Client: The target is a bacterial S-adenosylmethionine tRNA ribosyltransferase, with this sequence: MTKGNQIEAEIRRQTREHGPQASICPSEVARALAAPPPSEEWRTLLSAVRRAAVRLAEAGEIDILRKGKPADSATAKGVIRLRLRPPPDPA

The starting antibody Fv, its heavy (HC) and light (LC) chains each numbered sequentially, is: VH: QVQLQQWGAGLLKPSETLSLTCAVYGGSFSKYDWSWIRQPPGKGLEWIGEISGSGSTFYNPSLKSRVTMSVDTSKNQFSLKVSSVTAADTAVYFCARHTEEGLDFDVWGKGTTVTVSS VL: QSVLTQPPSASGTPGQRVSISCSGSSSNIGDNDVWWYQQLPGTAPKLLIFIDDERPSGVPDRFSGSKSGTSASLAISGLRSEDEADYYCAAPDSSTAANVFGTGTKVTVL

Consultant: Every structure and binding effect discussed here is a computed prediction rather than a measurement.

Client: What does serine in place of LC Ala97 do?

Consultant: It is predicted to be neutral. This CDR-L3 position hydrogen-bonds to target Arg43 through its backbone, which either residue can do. A salt bridge appears between LC Glu54 and target Lys67 without evident benefit, and the starting design remains the incumbent.

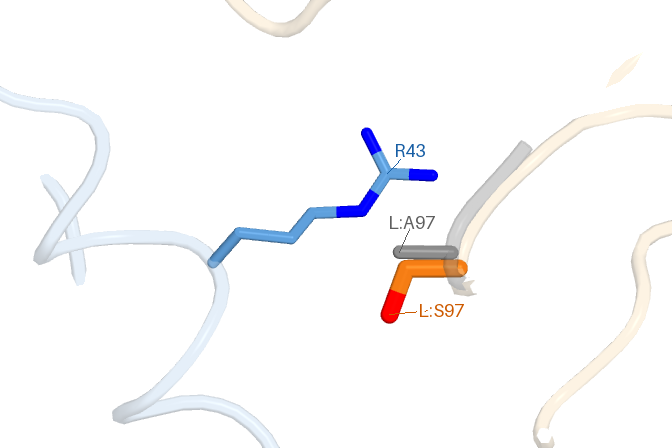
Serine in place of LC Ala97 beside target Arg43, with the old side chain gray, the new one orange and the target blue. Only one of the repeated predictions is pictured each time, with dashes for its possible hydrogen bonds; only those that persist from model to model count as bonds in the text.

Client: And alanine in place of HC Gly55?

Consultant: Affinity is expected to stay about the same. Both residues only graze target Pro37 from CDR-H2, so the added methyl seems to have little to engage. Glycine stays.

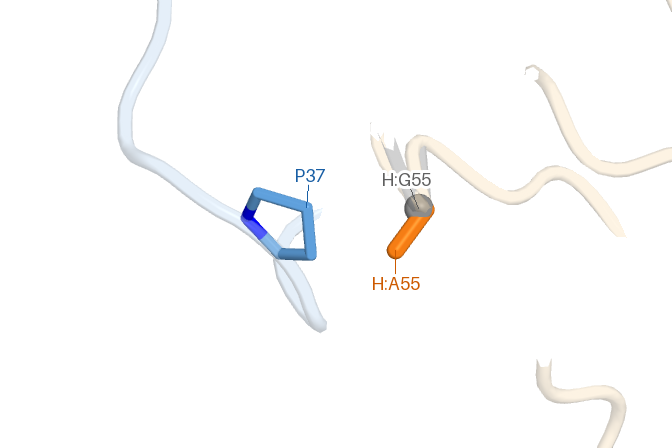
Alanine in place of HC Gly55, near target Pro37.

Client: What about serine in place of LC Asp33?

Consultant: That is predicted to impair binding severely. In CDR-L1, the aspartate forms a salt bridge with target Arg66, rests against Gly78 and hydrogen-bonds to the Val79 backbone. The variant has no reliable bound model, plausibly because serine lacks the charge and reach for those contacts.

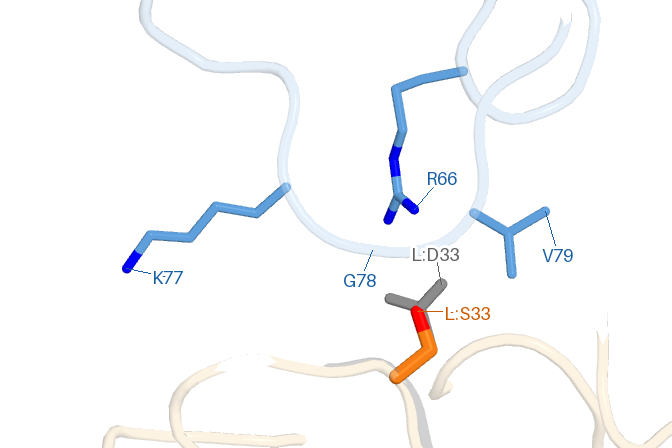
Serine in place of LC Asp33, overlaid on the incumbent's pose with target Arg66, Lys77, Gly78 and Val79.

Client: How does aspartate in place of LC Ile51 fare?

Consultant: It is computed to be highly unfavorable. This CDR-L2 isoleucine lies against target Lys67 and Val79, and the variant cannot be placed with confidence. Despite the nearby lysine, the spot probably needs a nonpolar surface, and burying a carboxylate is costly.

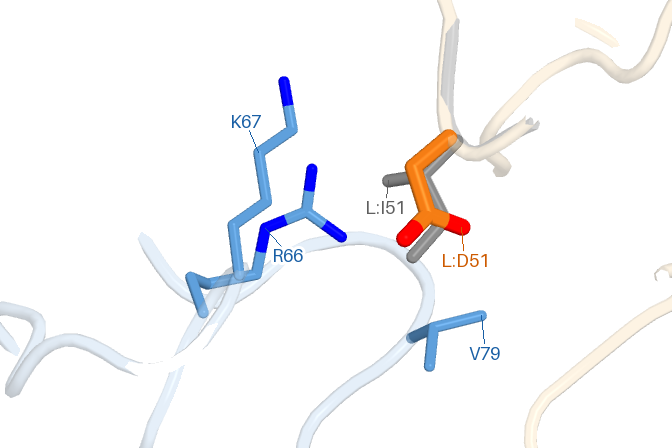
Aspartate in place of LC Ile51, overlaid on the incumbent's pose with target Arg66, Lys67 and Val79.

Client: What comes of leucine in place of HC Thr57?

Consultant: This replacement is predicted to improve binding and joins the incumbent. Threonine in CDR-H2 only skims target Pro38, Ser39, Glu40 and Trp42. Leucine packs against Pro38 and Glu40 and makes a backbone hydrogen bond to Trp42, which HC Glu50 now also contacts. The longer nonpolar side chain may seat the loop more snugly.

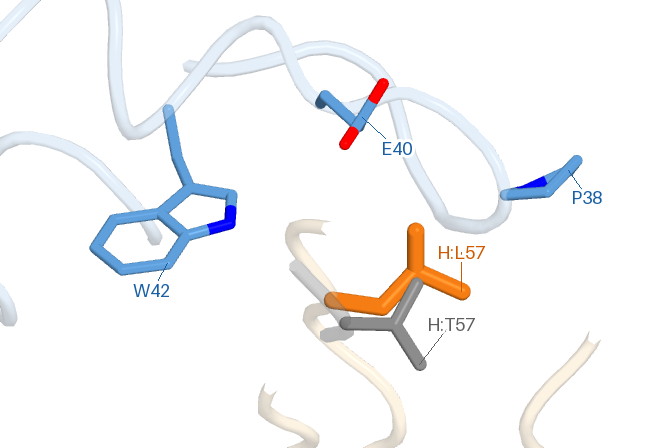
Leucine in place of HC Thr57, with target Pro38, Glu40 and Trp42.

Client: And tyrosine in place of HC Phe58?

Consultant: It is expected to reduce affinity sharply. The phenylalanine ring in CDR-H2 sits against target Glu40 and Arg43, whereas tyrosine yields no dependable complex. There may be no room or polar partner for the extra hydroxyl.

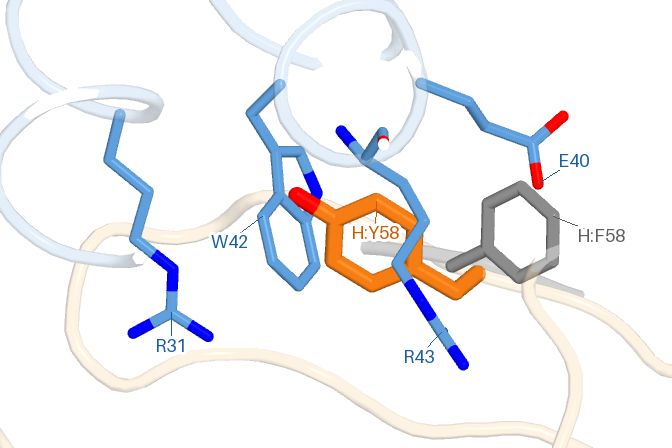
Tyrosine in place of HC Phe58, overlaid on the incumbent's pose with target Arg31, Glu40, Trp42 and Arg43.

Client: What happens with aspartate in place of HC Glu101?

Consultant: The variant is predicted to be strongly deleterious. In the incumbent, this CDR-H3 glutamate lies along target Arg81 and forms a salt bridge with it. With aspartate, the bound arrangement is uncertain. Since the charge is unchanged, shorter reach is the likely cause.

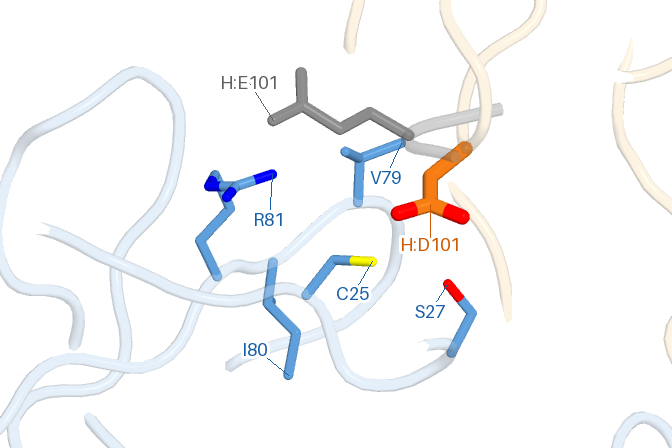
Aspartate in place of HC Glu101, with target Cys25, Ser27, Val79, Ile80 and Arg81.

Client: How about tyrosine in place of LC Ala97?

Consultant: That is computed to be favorable and is carried forward. The backbone hydrogen bond to target Arg43 persists, and the ring adds packing against Arg43 and Thr44, a surface that alanine and serine seem too small to cover. LC Asp52 also gains a salt bridge to target Arg66, which may contribute.

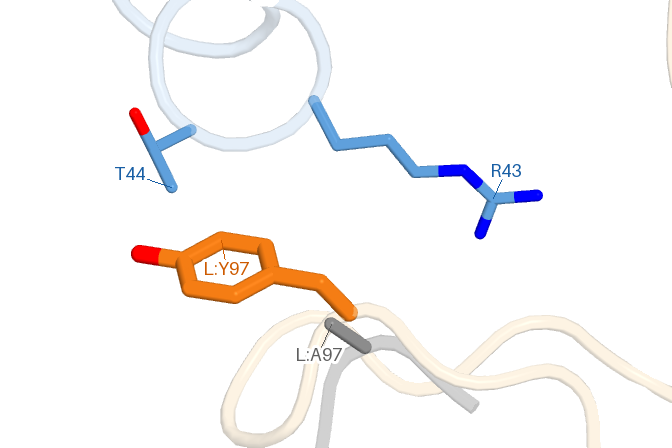
Tyrosine in place of LC Ala97, with target Arg43 and Thr44.

Client: What does serine in place of HC Leu57 do?

Consultant: It is predicted to impair binding. Serine keeps the backbone hydrogen bond to target Trp42 but gives up the packing against Pro38 and Glu40, suggesting that leucine's side chain matters in its own right.

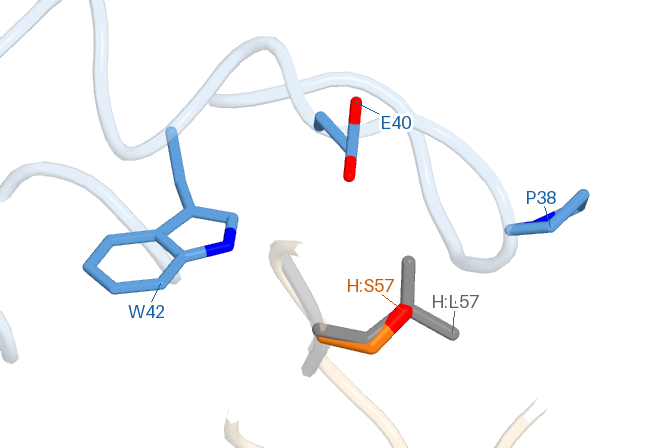
Serine in place of HC Leu57, with target Pro38, Glu40 and Trp42.

Client: And threonine in place of HC Leu57?

Consultant: This reversion is expected to reduce affinity greatly. Leucine's packing and the hydrogen bond to target Trp42 give way to glancing contacts. HC Ser56 also loses its packing against target Arg31, as does HC Lys64 against target Glu40. Threonine branches close to the backbone and may disturb the loop's fit more than serine does. Leucine stays.

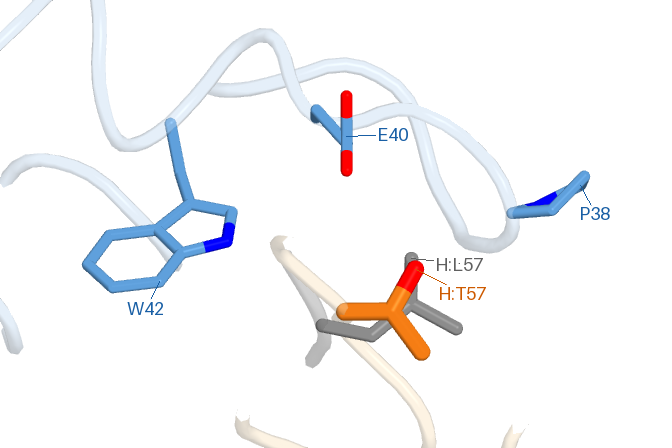
Threonine in place of HC Leu57, with target Pro38, Glu40 and Trp42.

Client: What about tryptophan in place of HC Tyr59?

Consultant: It is computed to be very unfavorable. This CDR-H2 position trades its backbone hydrogen bond to target Glu40 for packing, and HC Leu57 loses its own contact with that glutamate. The bulkier ring seems a poor substitute for the bond.

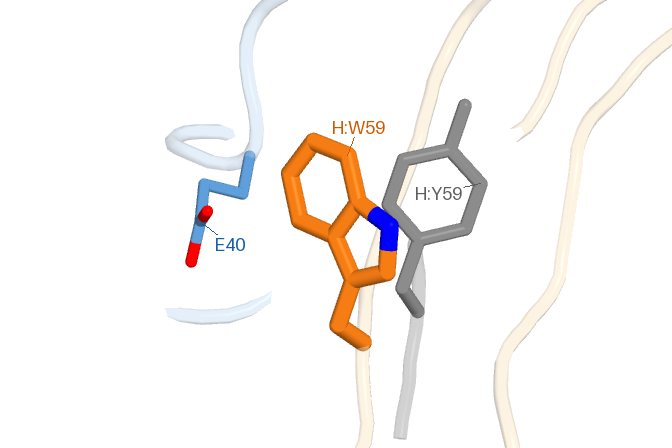
Tryptophan in place of HC Tyr59, beside target Glu40.

Client: How does proline in place of LC Asp31 fare?

Consultant: Proline is predicted to be highly deleterious. The aspartate only brushes target Lys77 and Gly78, yet the variant has no convincing bound model. The contacts do not explain this, though proline might distort CDR-L1, which also carries LC Asp33.

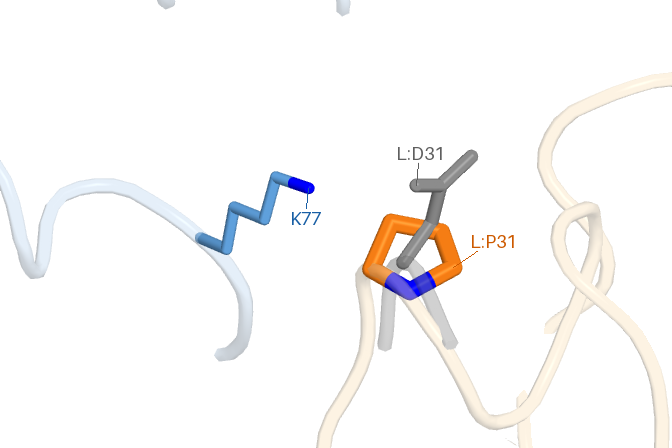
Proline in place of LC Asp31, overlaid on the incumbent's pose with target Lys77.

Client: And isoleucine in place of HC Glu101?

Consultant: That replacement is predicted to impair binding greatly. Glutamate now packs against target Val79 as well as Arg81, its salt-bridge partner, while isoleucine leaves the complex poorly defined. Together with the aspartate result, this suggests a need for both charge and length.

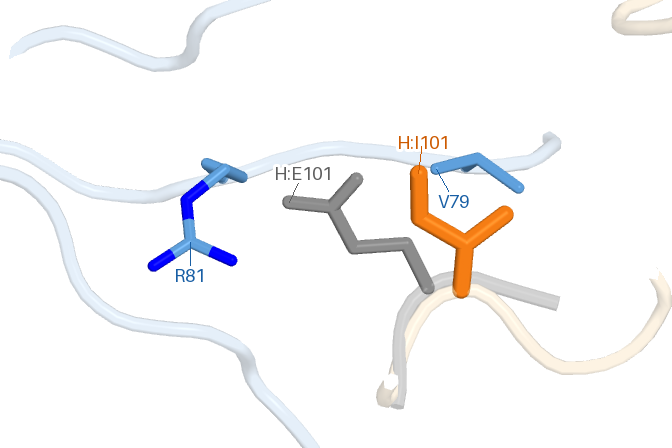
Isoleucine in place of HC Glu101, overlaid on the incumbent's pose with target Val79 and Arg81.

Client: What comes of arginine in place of LC Glu54?

Consultant: It is expected to reduce affinity steeply. This CDR-L2 glutamate rests against target Lys67 and pairs with its charge. No trustworthy complex emerges with arginine, which would probably repel the lysine.

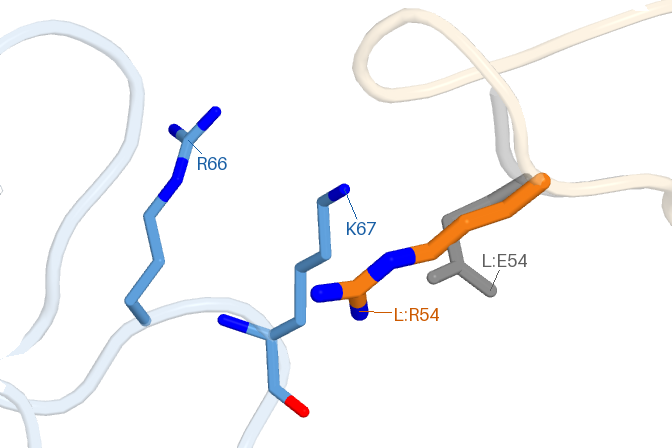
Arginine in place of LC Glu54, overlaid on the incumbent's pose with target Arg66 and Lys67.

Client: With LC Tyr97 present, what does tyrosine in place of HC Phe58 do?

Consultant: Again it is computed to be strongly unfavorable. Phenylalanine still lies against target Glu40 and Arg43, and the variant still cannot be positioned reliably, so the hydroxyl appears unwelcome in both backgrounds.

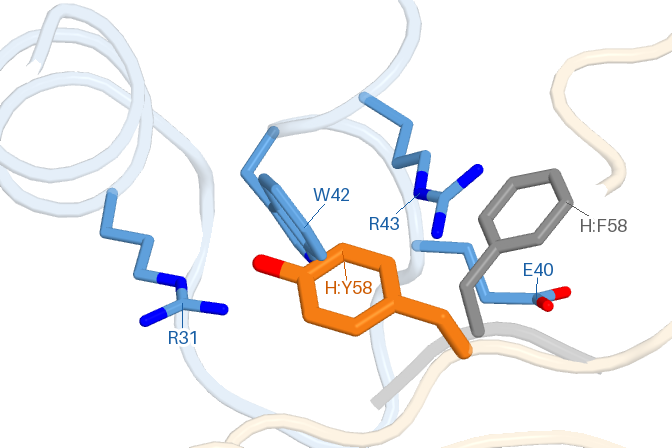
Tyrosine in place of HC Phe58, overlaid on the current incumbent's pose with target Arg31, Glu40, Trp42 and Arg43.

Client: And arginine in place of HC Tyr59?

Consultant: This variant is predicted to be beneficial and becomes the incumbent. Unlike tryptophan, arginine keeps the backbone hydrogen bond to target Glu40, and it adds a salt bridge. HC Leu57 and Lys64 stop packing against that glutamate, but the new charge pair apparently outweighs the loss.

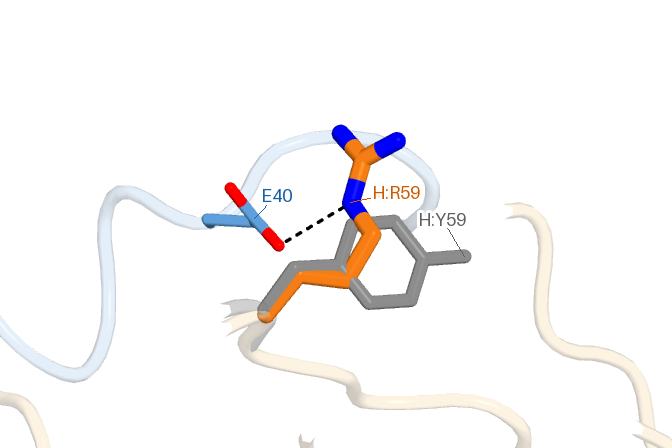
Arginine in place of HC Tyr59, beside target Glu40.

Client: Which design is best overall?

Consultant: The one carrying HC Leu57, HC Arg59 and LC Tyr97. Together they are expected to enhance affinity greatly over the start, although the modelled interface is only moderately certain. Its sequence is: VH: QVQLQQWGAGLLKPSETLSLTCAVYGGSFSKYDWSWIRQPPGKGLEWIGEISGSGSLFRNPSLKSRVTMSVDTSKNQFSLKVSSVTAADTAVYFCARHTEEGLDFDVWGKGTTVTVSS VL: QSVLTQPPSASGTPGQRVSISCSGSSSNIGDNDVWWYQQLPGTAPKLLIFIDDERPSGVPDRFSGSKSGTSASLAISGLRSEDEADYYCAAPDSSTYANVFGTGTKVTVL

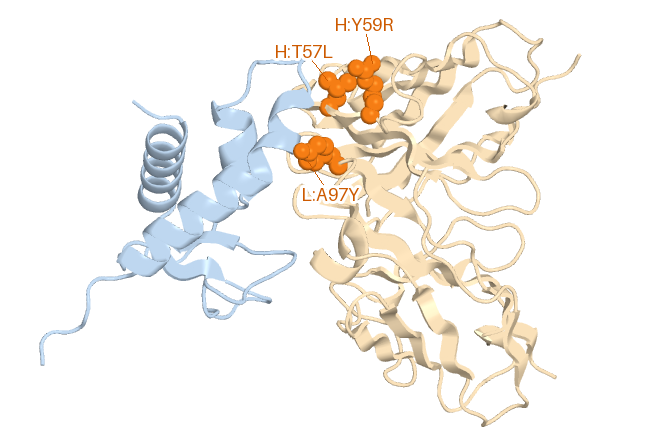
The whole final complex, with the target pale blue, the binder pale orange and the side chains that differ from the start as orange spheres.

Client: So what does this target want from a binder?

Consultant: The predictions favor matched charges. Acidic side chains face the target's basic ones: LC Asp33 at Arg66, LC Glu54 at Lys67, and HC Glu101, with its full length, at Arg81. Conversely, HC Arg59 suits target Glu40. The model also pairs HC Asp33 with target Arg31 and HC Glu50 with target Arg43, though no variant tests these.

Around the charges, they favor fitted packing: leucine at HC 57 by target Pro38, phenylalanine at HC 58 against target Glu40 and Arg43, isoleucine at LC 51 against target Lys67 and Val79, and tyrosine at LC 97 over target Arg43 and Thr44.

They disfavor removing, shortening or reversing the paired acids, and putting short polar residues at HC 57 or a carboxylate at LC 51. They also argue against tyrosine at HC 58, tryptophan at HC 59 and proline at LC 31.